User: What surface of the target does this nanobody cover?

Expert: It covers a largely helical face of large ribosomal subunit protein uL13, where aromatic side chains lie among lysines, arginines and a few acids, with loops and a short strand alongside. All structures and binding outcomes here come from computer prediction, with nothing measured in the lab.

User: These are the sequences, each numbered sequentially, without an antibody numbering scheme.

Target: MKSYLAKPQEIERKWYVIDVAGKPLGRAASQIASILRGKNKPIYTPNVDTGDYVIVLNAEKVLLTGKKADQKMFRHHTLYPGGLKEMSYKDAIAKKADFVFYEAVRRMLPSGVLGRKMIKKLKVYKGEEHNNEAQKPEVLELKY

Starting nanobody: EVQLVESGGGLVQAGGSLRLSCVASGIDVEDYRLAWYRQPPGNERDWVATILHQYLLDADSVKGRFTVSRDNAKNTLYLQMNSLEPEDTATYYCWDEDNKIWGQGTLVTVSS

Computed backbone of the complex, before any changes:
Amino acid sequence: MKSYLAKPQEIERKWYVIDVAGKPLGRAASQIASILRGKNKPIYTPNVDTGDYVIVLNAEKVLLTGKKADQKMFRHHTLYPGGLKEMSYKDAIAKKADFVFYEAVRRMLPSGVLGRKMIKKLKVYKGEEHNNEAQKPEVLELKY
Amino acid sequence: EVQLVESGGGLVQAGGSLRLSCVASGIDVEDYRLAWYRQPPGNERDWVATILHQYLLDADSVKGRFTVSRDNAKNTLYLQMNSLEPEDTATYYCWDEDNKIWGQGTLVTVSS
């Protein structure tokens, strides 16, 4: 019996560019997290980063569905009276959509060292342009 | 155990500059969602800025005047505060959003 164990230096990684305009945030982030983890690759091994690089475009145009738009994104616990000041996902996307999208994907990756390696392969851009042309990224359409 | 220890607070004249430090243990500052908050005397704790990897987000009240950065070798988060105003007087706290841990705070007093 043989279990394939991918070695990091043997892994070929592709660069994908994905336009998320009009796509639901959670579903887009989930599919991108799967690509970063390499779950679609035959050499997938749960404790090895086999995933690919992903460039996300148009994060500012991502769709917030259901209650997500009103959910709070920034939160703190205070020891004093006066409550919390929180920023909703709607307000956070208006201010820094690239951060919001990046964090949504990061939350879907494994905790610990492996997930921290995976998330570093993600580059998120607010608009239509990126600066990764030297990587010759391949356009990929998200499944719905 | 995750610990955050702030330092660098003090008294500074309006228009001056100050750099706060937050030394972390139990985490690598490079990999965690970290933030600065401040609590003016008698007021609620207000968000100042957040950093996660290459991403930075700051409050409108400090935009252009405060800069967040990290030194991964020293495992330290910094808040560079320029063009300080009396309303910037507060206790400044480092916050680890992923582990929900506060530092002890460092007091900044800006005199007119």
């Amino acid at each position: 019996m043989k279990s394939y164990l991918a070695k990091p230096q043997e892994i070929e990684r592709k660069w994908y560019v994905i336009d998320v305009a009009g796509k639901p945030l959670g579903r887009a982030a989930s599919q991108i997290a799967s690509i970063l983890r390499g779950k679609n690759k035959p050499i997938y091994t749960p404790n090895v980063d086999t995933g690919d690089y992903v460039i996300v475009l148009n994060a500012e145009k991502v769709l917030l569905t259901g209650k997500k738009a009103d959910q709070k994104m920034f939160r703190h616990h205070t020891l004093y009276p006066g409550g919390l000041k929180e920023m909703s996902y709607k307000d956070a996307i208006a201010k820094k959509a690239d951060f919001v999208f990046y964090e949504a994907v990061r939350r879907m990756l494994p905790s610990g060292v492996l997930g921290r390696k995976m998330i570093k392969k993600l580059k998120v851009y607010k608009g239509e342009e990126h600066n990764n042309e030297a990587q010759k990224p391949e356009v990929l359409e998200l499944k719905y | 155990e995750v610990q955050l220890v702030e330092s660098g607070g003090g008294l500074v004249q309006a228009g001056g500059s100050l750099r706060l430090s937050c030394v972390a243990s139990g985490i690598d500052v490079e990999d965690y969602r970290l933030a600065w908050y401040r609590q003016p005397p008698g007021n609620e704790r207000d968000w100042v800025a957040t950093i996660l990897h290459q991403y930075l987000l700051d409050a409108d009240s400090v935009k252009g005047r405060f800069t967040v950065s990290r030194d991964n070798a020293k495992n330290t988060l910094y808040l560079q505060m320029n063009s300080l105003e009396p309303e910037d007087t507060a206790t400044y706290y480092c916050w680890d959003e992923d582990n929900k841990i506060w530092g002890q705070g460092t007091l900044v007093t800006v005199s007119s």

Call the best design so far the incumbent. I'd welcome your opinion on whether D31A with Y32N pushes its affinity up or down.

Expert: Down, by prediction. The binder's Asp31, in CDR1, forms salt bridges with the target's Arg116 and Lys120, while neighbouring Tyr32 only grazes Arg116. The mutant has no reliable pose. Alanine cannot pair with those positive charges, a likely cost, though the asparagine may contribute too.

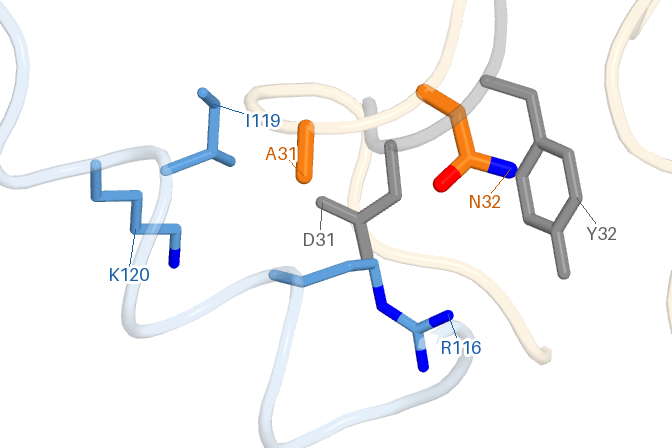
D31A and Y32N near the target's Arg116, Ile119 and Lys120, with old side chains gray, new ones orange and target residues blue. Here and below, any dashes link polar atoms that lie close in one sampled model; a bond that most other predictions lack is treated as absent in the text.

User: If the D31L, D98E mutant were made, would it lose grip on the target?

Expert: Yes, its predicted grip loosens sharply, and its placement is uncertain. Leucine removes the charge at binder position 31. In CDR3, the binder's Asp98 pairs with the target's Arg106; glutamate keeps that charge but carries it farther out. Either change could be responsible.

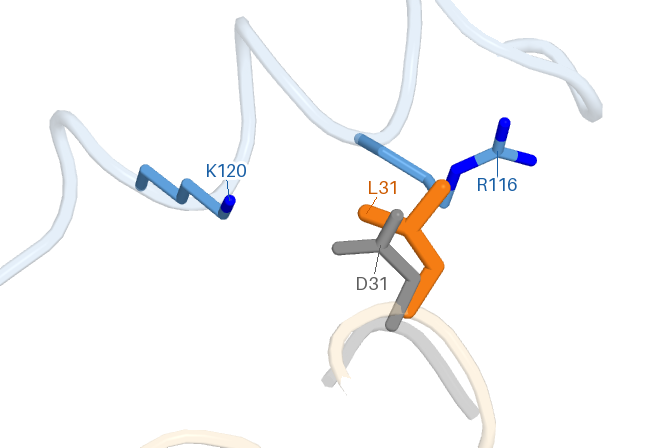
D31L, laid onto the incumbent's pose, beside the target's Arg116 and Lys120.

User: Would Y32W with Y55R outcompete the incumbent for the target?

Expert: No, it is predicted to lose by a wide margin. The binder's Tyr55, in CDR2, lies against the target's Asp98, Phe99 and Tyr102 and hydrogen bonds to the backbone of Val124. No dependable pose emerges for the mutant. Arginine probably replaces that fitted ring poorly, and tryptophan's bulk at 32 could add trouble.

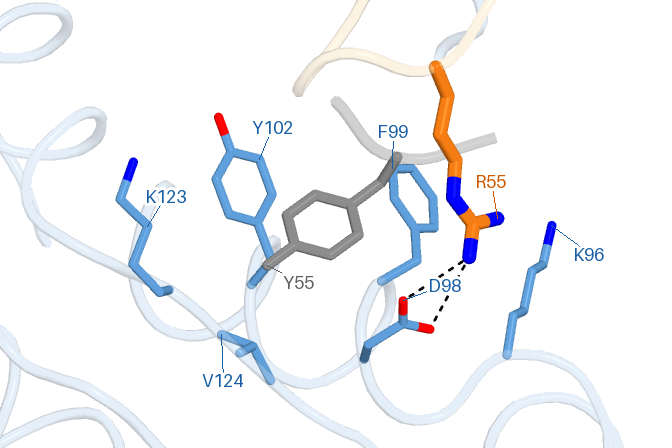
Y55R among the target's Asp98, Phe99, Tyr102 and Val124.

User: Where does the L56R, L57Q mutant stand relative to the incumbent?

Expert: Far behind in predicted binding, without a settled pose. In CDR2, the binder's Leu56 brushes the target's Lys96, and Leu57 rests on Lys96 and Phe99. Arginine brings positive charge toward a lysine, while glutamine makes a greasy contact polar. Both plausibly hurt.

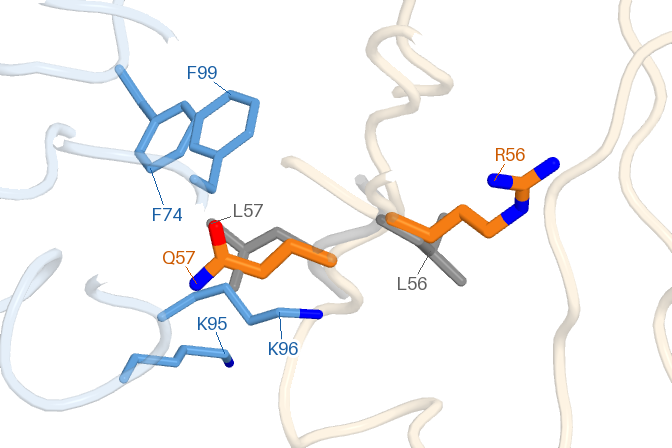
L56R and L57Q, laid onto the incumbent's pose, near the target's Lys95, Lys96 and Phe99.

User: Imagine a binder differing from the incumbent only by Y32F and L57I. How would its affinity compare?

Expert: Its predicted affinity is higher, so it becomes the incumbent. The binder's Phe32 settles against the target's Arg116, which tyrosine only skimmed. Ile57 keeps the target's Lys96 and Phe99 and adds Lys95. Elsewhere, the binder's Tyr55 gains packing with Val124, while its Arg33 and Leu52 lose touch with Phe99. Both new residues may fit the hydrocarbon stems of basic side chains better, but their contributions cannot be separated.

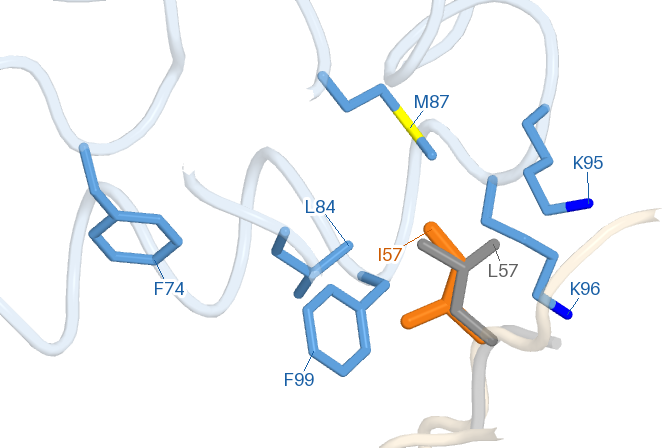
L57I beside the target's Lys95, Lys96 and Phe99.

User: Does D58N with D98A push affinity up or down?

Expert: Steeply down, the prediction says, leaving the pose unresolved. The binder's Asp58, in CDR2, has a backbone hydrogen bond to the target's Lys95, which asparagine could in principle keep. Alanine at 98 cannot keep the salt bridge to the target's Arg106. That makes it the likelier culprit, although both changes remove negative charge near a basic surface.

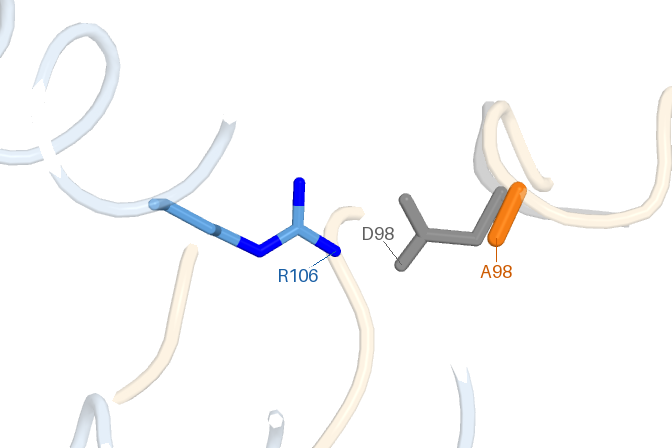
D98A, laid onto the incumbent's pose, opposite the target's Arg106.

User: Would Y55F alone make the binder lose grip?

Expert: Yes, the modelled grip is much looser, with no trustworthy pose. Phenylalanine retains the ring that meets the target's Asp98, Phe99, Tyr102 and Val124, and lacks only the hydroxyl. Because this change comes alone, it suggests that the hydrogen bond from the binder's Tyr55 to the Val124 backbone is an important anchor.

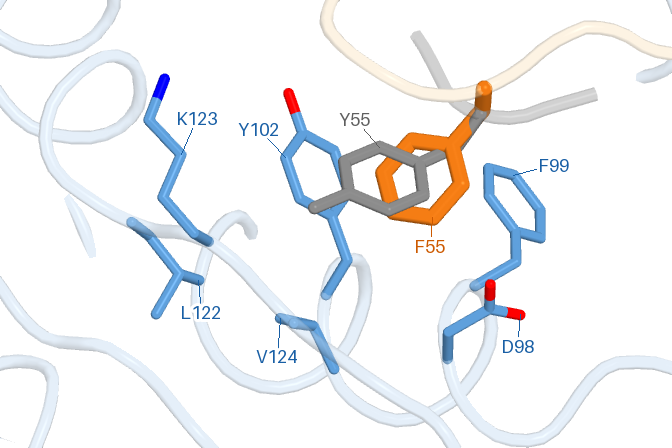
Y55F near the target's Asp98, Phe99, Tyr102 and Val124.

User: Would H53A outcompete the incumbent?

Expert: Yes, it is predicted to, and it takes over. The binder's His53, in CDR2, hydrogen bonds to the target's Tyr102 and touches both it and Lys120. Alanine keeps only the packing with Tyr102. The binder's Leu52 gains contact with Glu103 and its framework Trp102 with Tyr80, while Leu56 loses a backbone hydrogen bond to the target's Lys96. A smaller residue perhaps lets the loop seat better; evidently the histidine's hydrogen bond is dispensable.

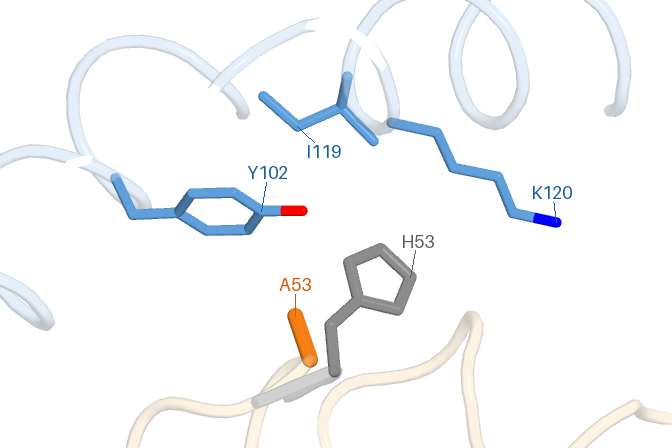
H53A beside the target's Tyr102, Ile119 and Lys120.

User: Where does L52Q with E97N stand against the incumbent?

Expert: A long way behind, as computed. The binder's Leu52 nestles against the target's Tyr102, Glu103 and Arg106, and its Glu97, in CDR3, hydrogen bonds to His77. The mutant cannot be placed reliably. A polar amide may suit the leucine's niche badly, while the shorter, neutral asparagine may miss the histidine.

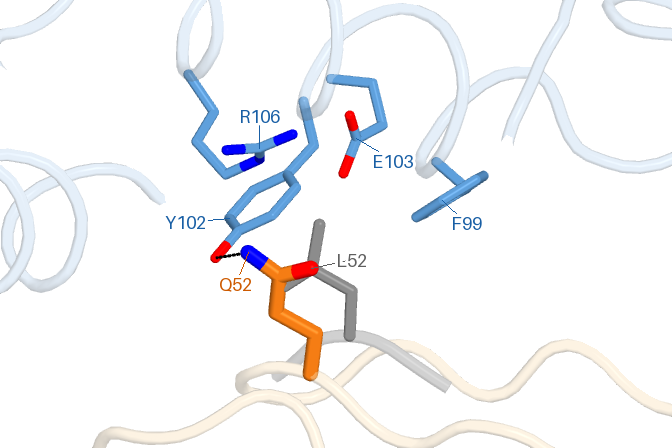
L52Q among the target's Phe99, Tyr102, Glu103 and Arg106.

User: Suppose the only differences are D31Q and D58K. How does affinity compare?

Expert: It is predicted to be much lower. The binder's Gln31 touches the target's Arg116 and Lys120, but Asp31's salt bridge to Lys120 is gone, as is the one from the binder's Glu30. Lys58 preserves the backbone hydrogen bond to the target's Lys95 while putting like charges near each other. Contact alone seems a poor substitute for complementary charge.

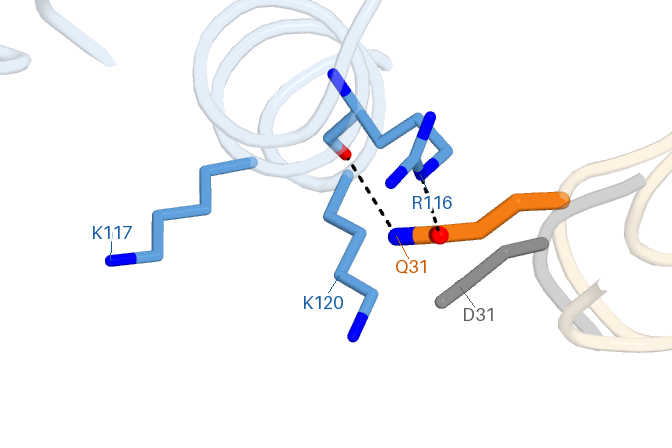
D31Q near the target's Arg116, Lys117 and Lys120.

User: Which way does L56I with K100E move affinity?

Expert: Up, according to the prediction, making this mutant the incumbent. The binder's Leu56 skims the target's Lys96 and Phe99, and isoleucine skims only Lys96. In CDR3, Lys100 has no consistent partner, and glutamate just reaches the target's Thr78. These faint contacts don't explain the gain. A more negative binder may suit this basic target, but neither change is tested alone.

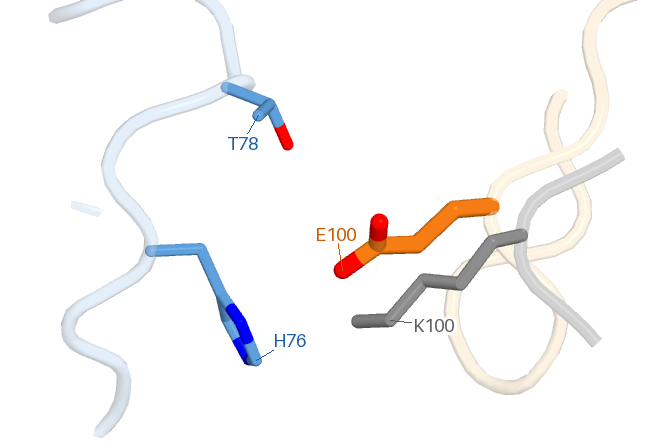
K100E near the target's His76 and Thr78.

User: Would a mutant carrying L52Y and D98P lose grip?

Expert: Yes, it is expected to loosen greatly, and no convincing pose appears. The binder's Leu52 now fits among the target's Phe99, Tyr102, Glu103 and Arg106, where tyrosine may be too large. Proline at 98 gives up the salt bridge to the target's Arg106 and constrains the CDR3 backbone.

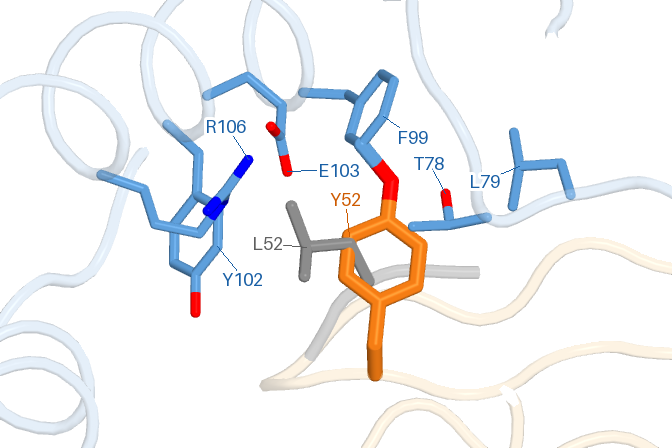
L52Y among the target's Phe99, Tyr102, Glu103 and Arg106.

User: Would R33Y with D58Y outcompete the incumbent?

Expert: No, the prediction has it losing heavily, with its pose in doubt. The binder's Arg33, in CDR1, touches the target's Phe74 and forms a salt bridge with Glu103, despite the nearby positive Arg106 and Arg107. Tyrosine would relieve that repulsion but forfeit the bridge. The other tyrosine replaces an acid near the target's Lys95, so the blame may be shared.

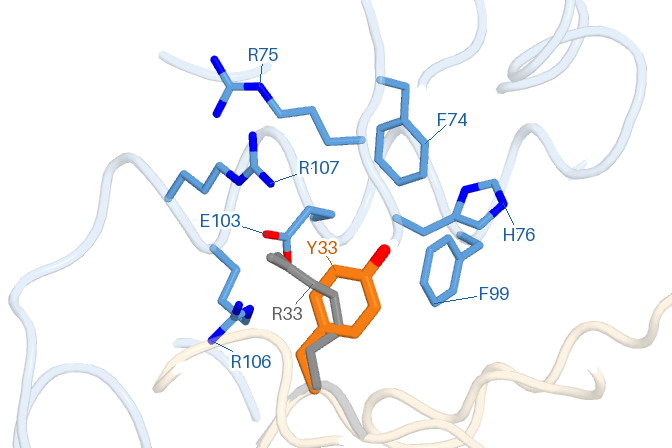
R33Y near the target's Phe74, Glu103, Arg106 and Arg107.

User: Where does the R33E, I57G mutant stand?

Expert: Far behind the incumbent in modelled binding, with no clear docking position. Glutamate at binder position 33 might complement the target's arginines, but it would face Glu103 with a like charge. Glycine removes the side chain with which the binder's Ile57 contacts the target's Leu84, Lys95, Lys96 and Phe99. That loss could mask whatever the charge reversal does.

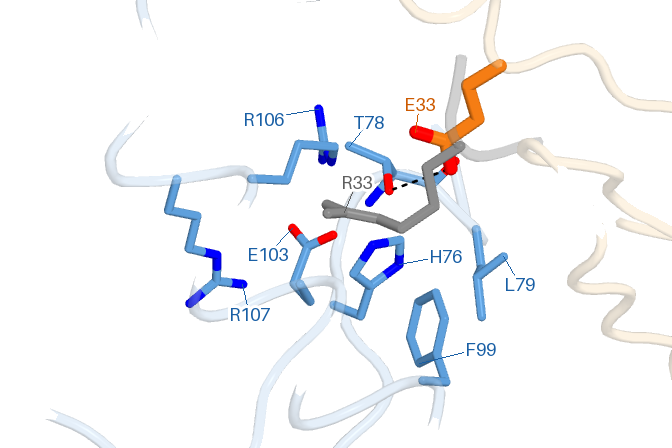
R33E near the target's Glu103, Arg106 and Arg107.

User: Imagine changing only D31N and T50L. How would affinity compare?

Expert: Predicted affinity is far lower, and the pose is unreliable. Asparagine mimics the shape of the binder's Asp31 without the charge that pairs with the target's Arg116 and Lys120. The binder's Thr50, in CDR2, sits against the target's Leu84 and Phe99, where leucine is chemically reasonable but may crowd the space.

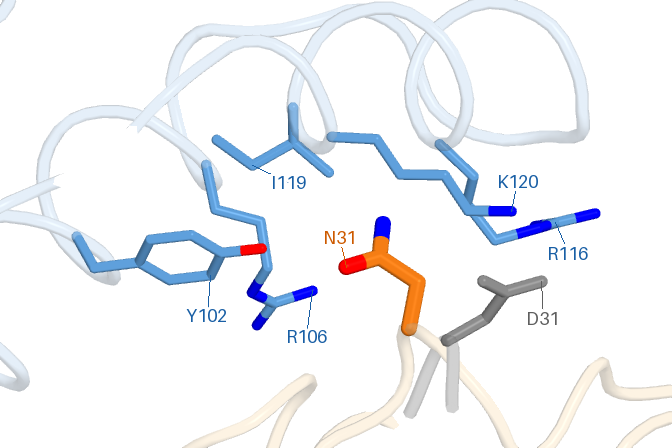
D31N near the target's Arg116, Ile119 and Lys120.

User: Does R33Y with A53Q send affinity up or down?

Expert: Sharply down in the prediction, with no firm pose. Tyrosine again removes the salt bridge between the binder's Arg33 and the target's Glu103. Glutamine restores bulk at position 53, beside the target's Tyr102, where alanine fares better than histidine. Both could contribute.

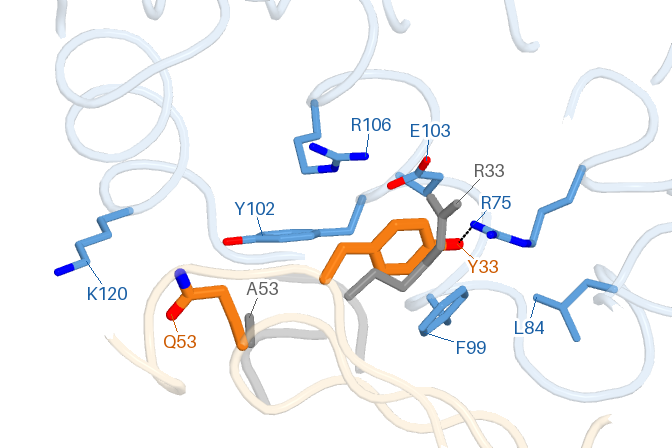
R33Y and A53Q near the target's Tyr102, Glu103 and Arg106.

User: Which design comes out best overall?

Expert: The one carrying Y32F, L57I, H53A, L56I and K100E. Its predicted binding is far better than the starting nanobody's, though confidence in its modelled interface is only moderate.

Final sequence: EVQLVESGGGLVQAGGSLRLSCVASGIDVEDFRLAWYRQPPGNERDWVATILAQYIIDADSVKGRFTVSRDNAKNTLYLQMNSLEPEDTATYYCWDEDNEIWGQGTLVTVSS

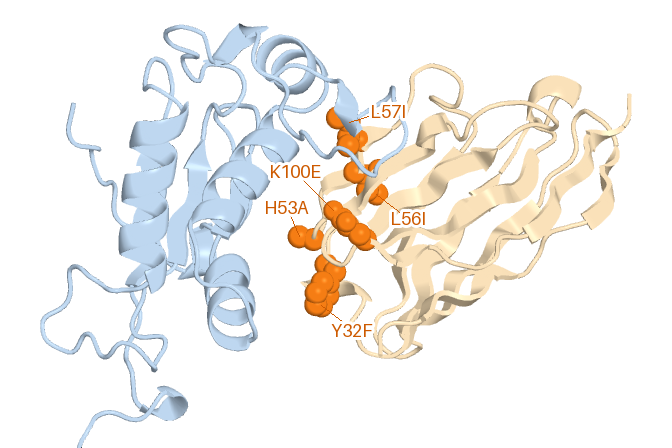
The whole final complex, with the target pale blue, the binder pale orange and side chains that differ from the start as orange spheres.

User: So what does this target want from a binder?

Expert: The predictions favor a snug CDR2 over the target's Phe99 and Tyr102. That means binder Tyr55 with its hydroxyl for the Val124 backbone, a small Ala53, aliphatic Leu52 and Ile57, and a compact Thr50. Beside this patch, the binder's framework Trp47 covers the target's Gly83, Leu84 and Met87.

Around that centre they favor matched charges. The binder's Glu30 and Asp31 meet the target's Lys120, with Asp31 and Phe32 also against Arg116. The binder's Asp60, Glu97 and Asp98 pair with the target's Lys95, Lys85 and Arg106 respectively, while its Arg33 answers the acidic Glu103.

They disfavor removing the Tyr55 hydroxyl, neutralizing those acids, replacing Arg33, adding positive charge near the target's lysines, enlarging positions 50, 52 or 53, and making 52 or 57 polar. Only Y55F and H53A are judged in isolation, so the other preferences are inferences from contacts and paired changes.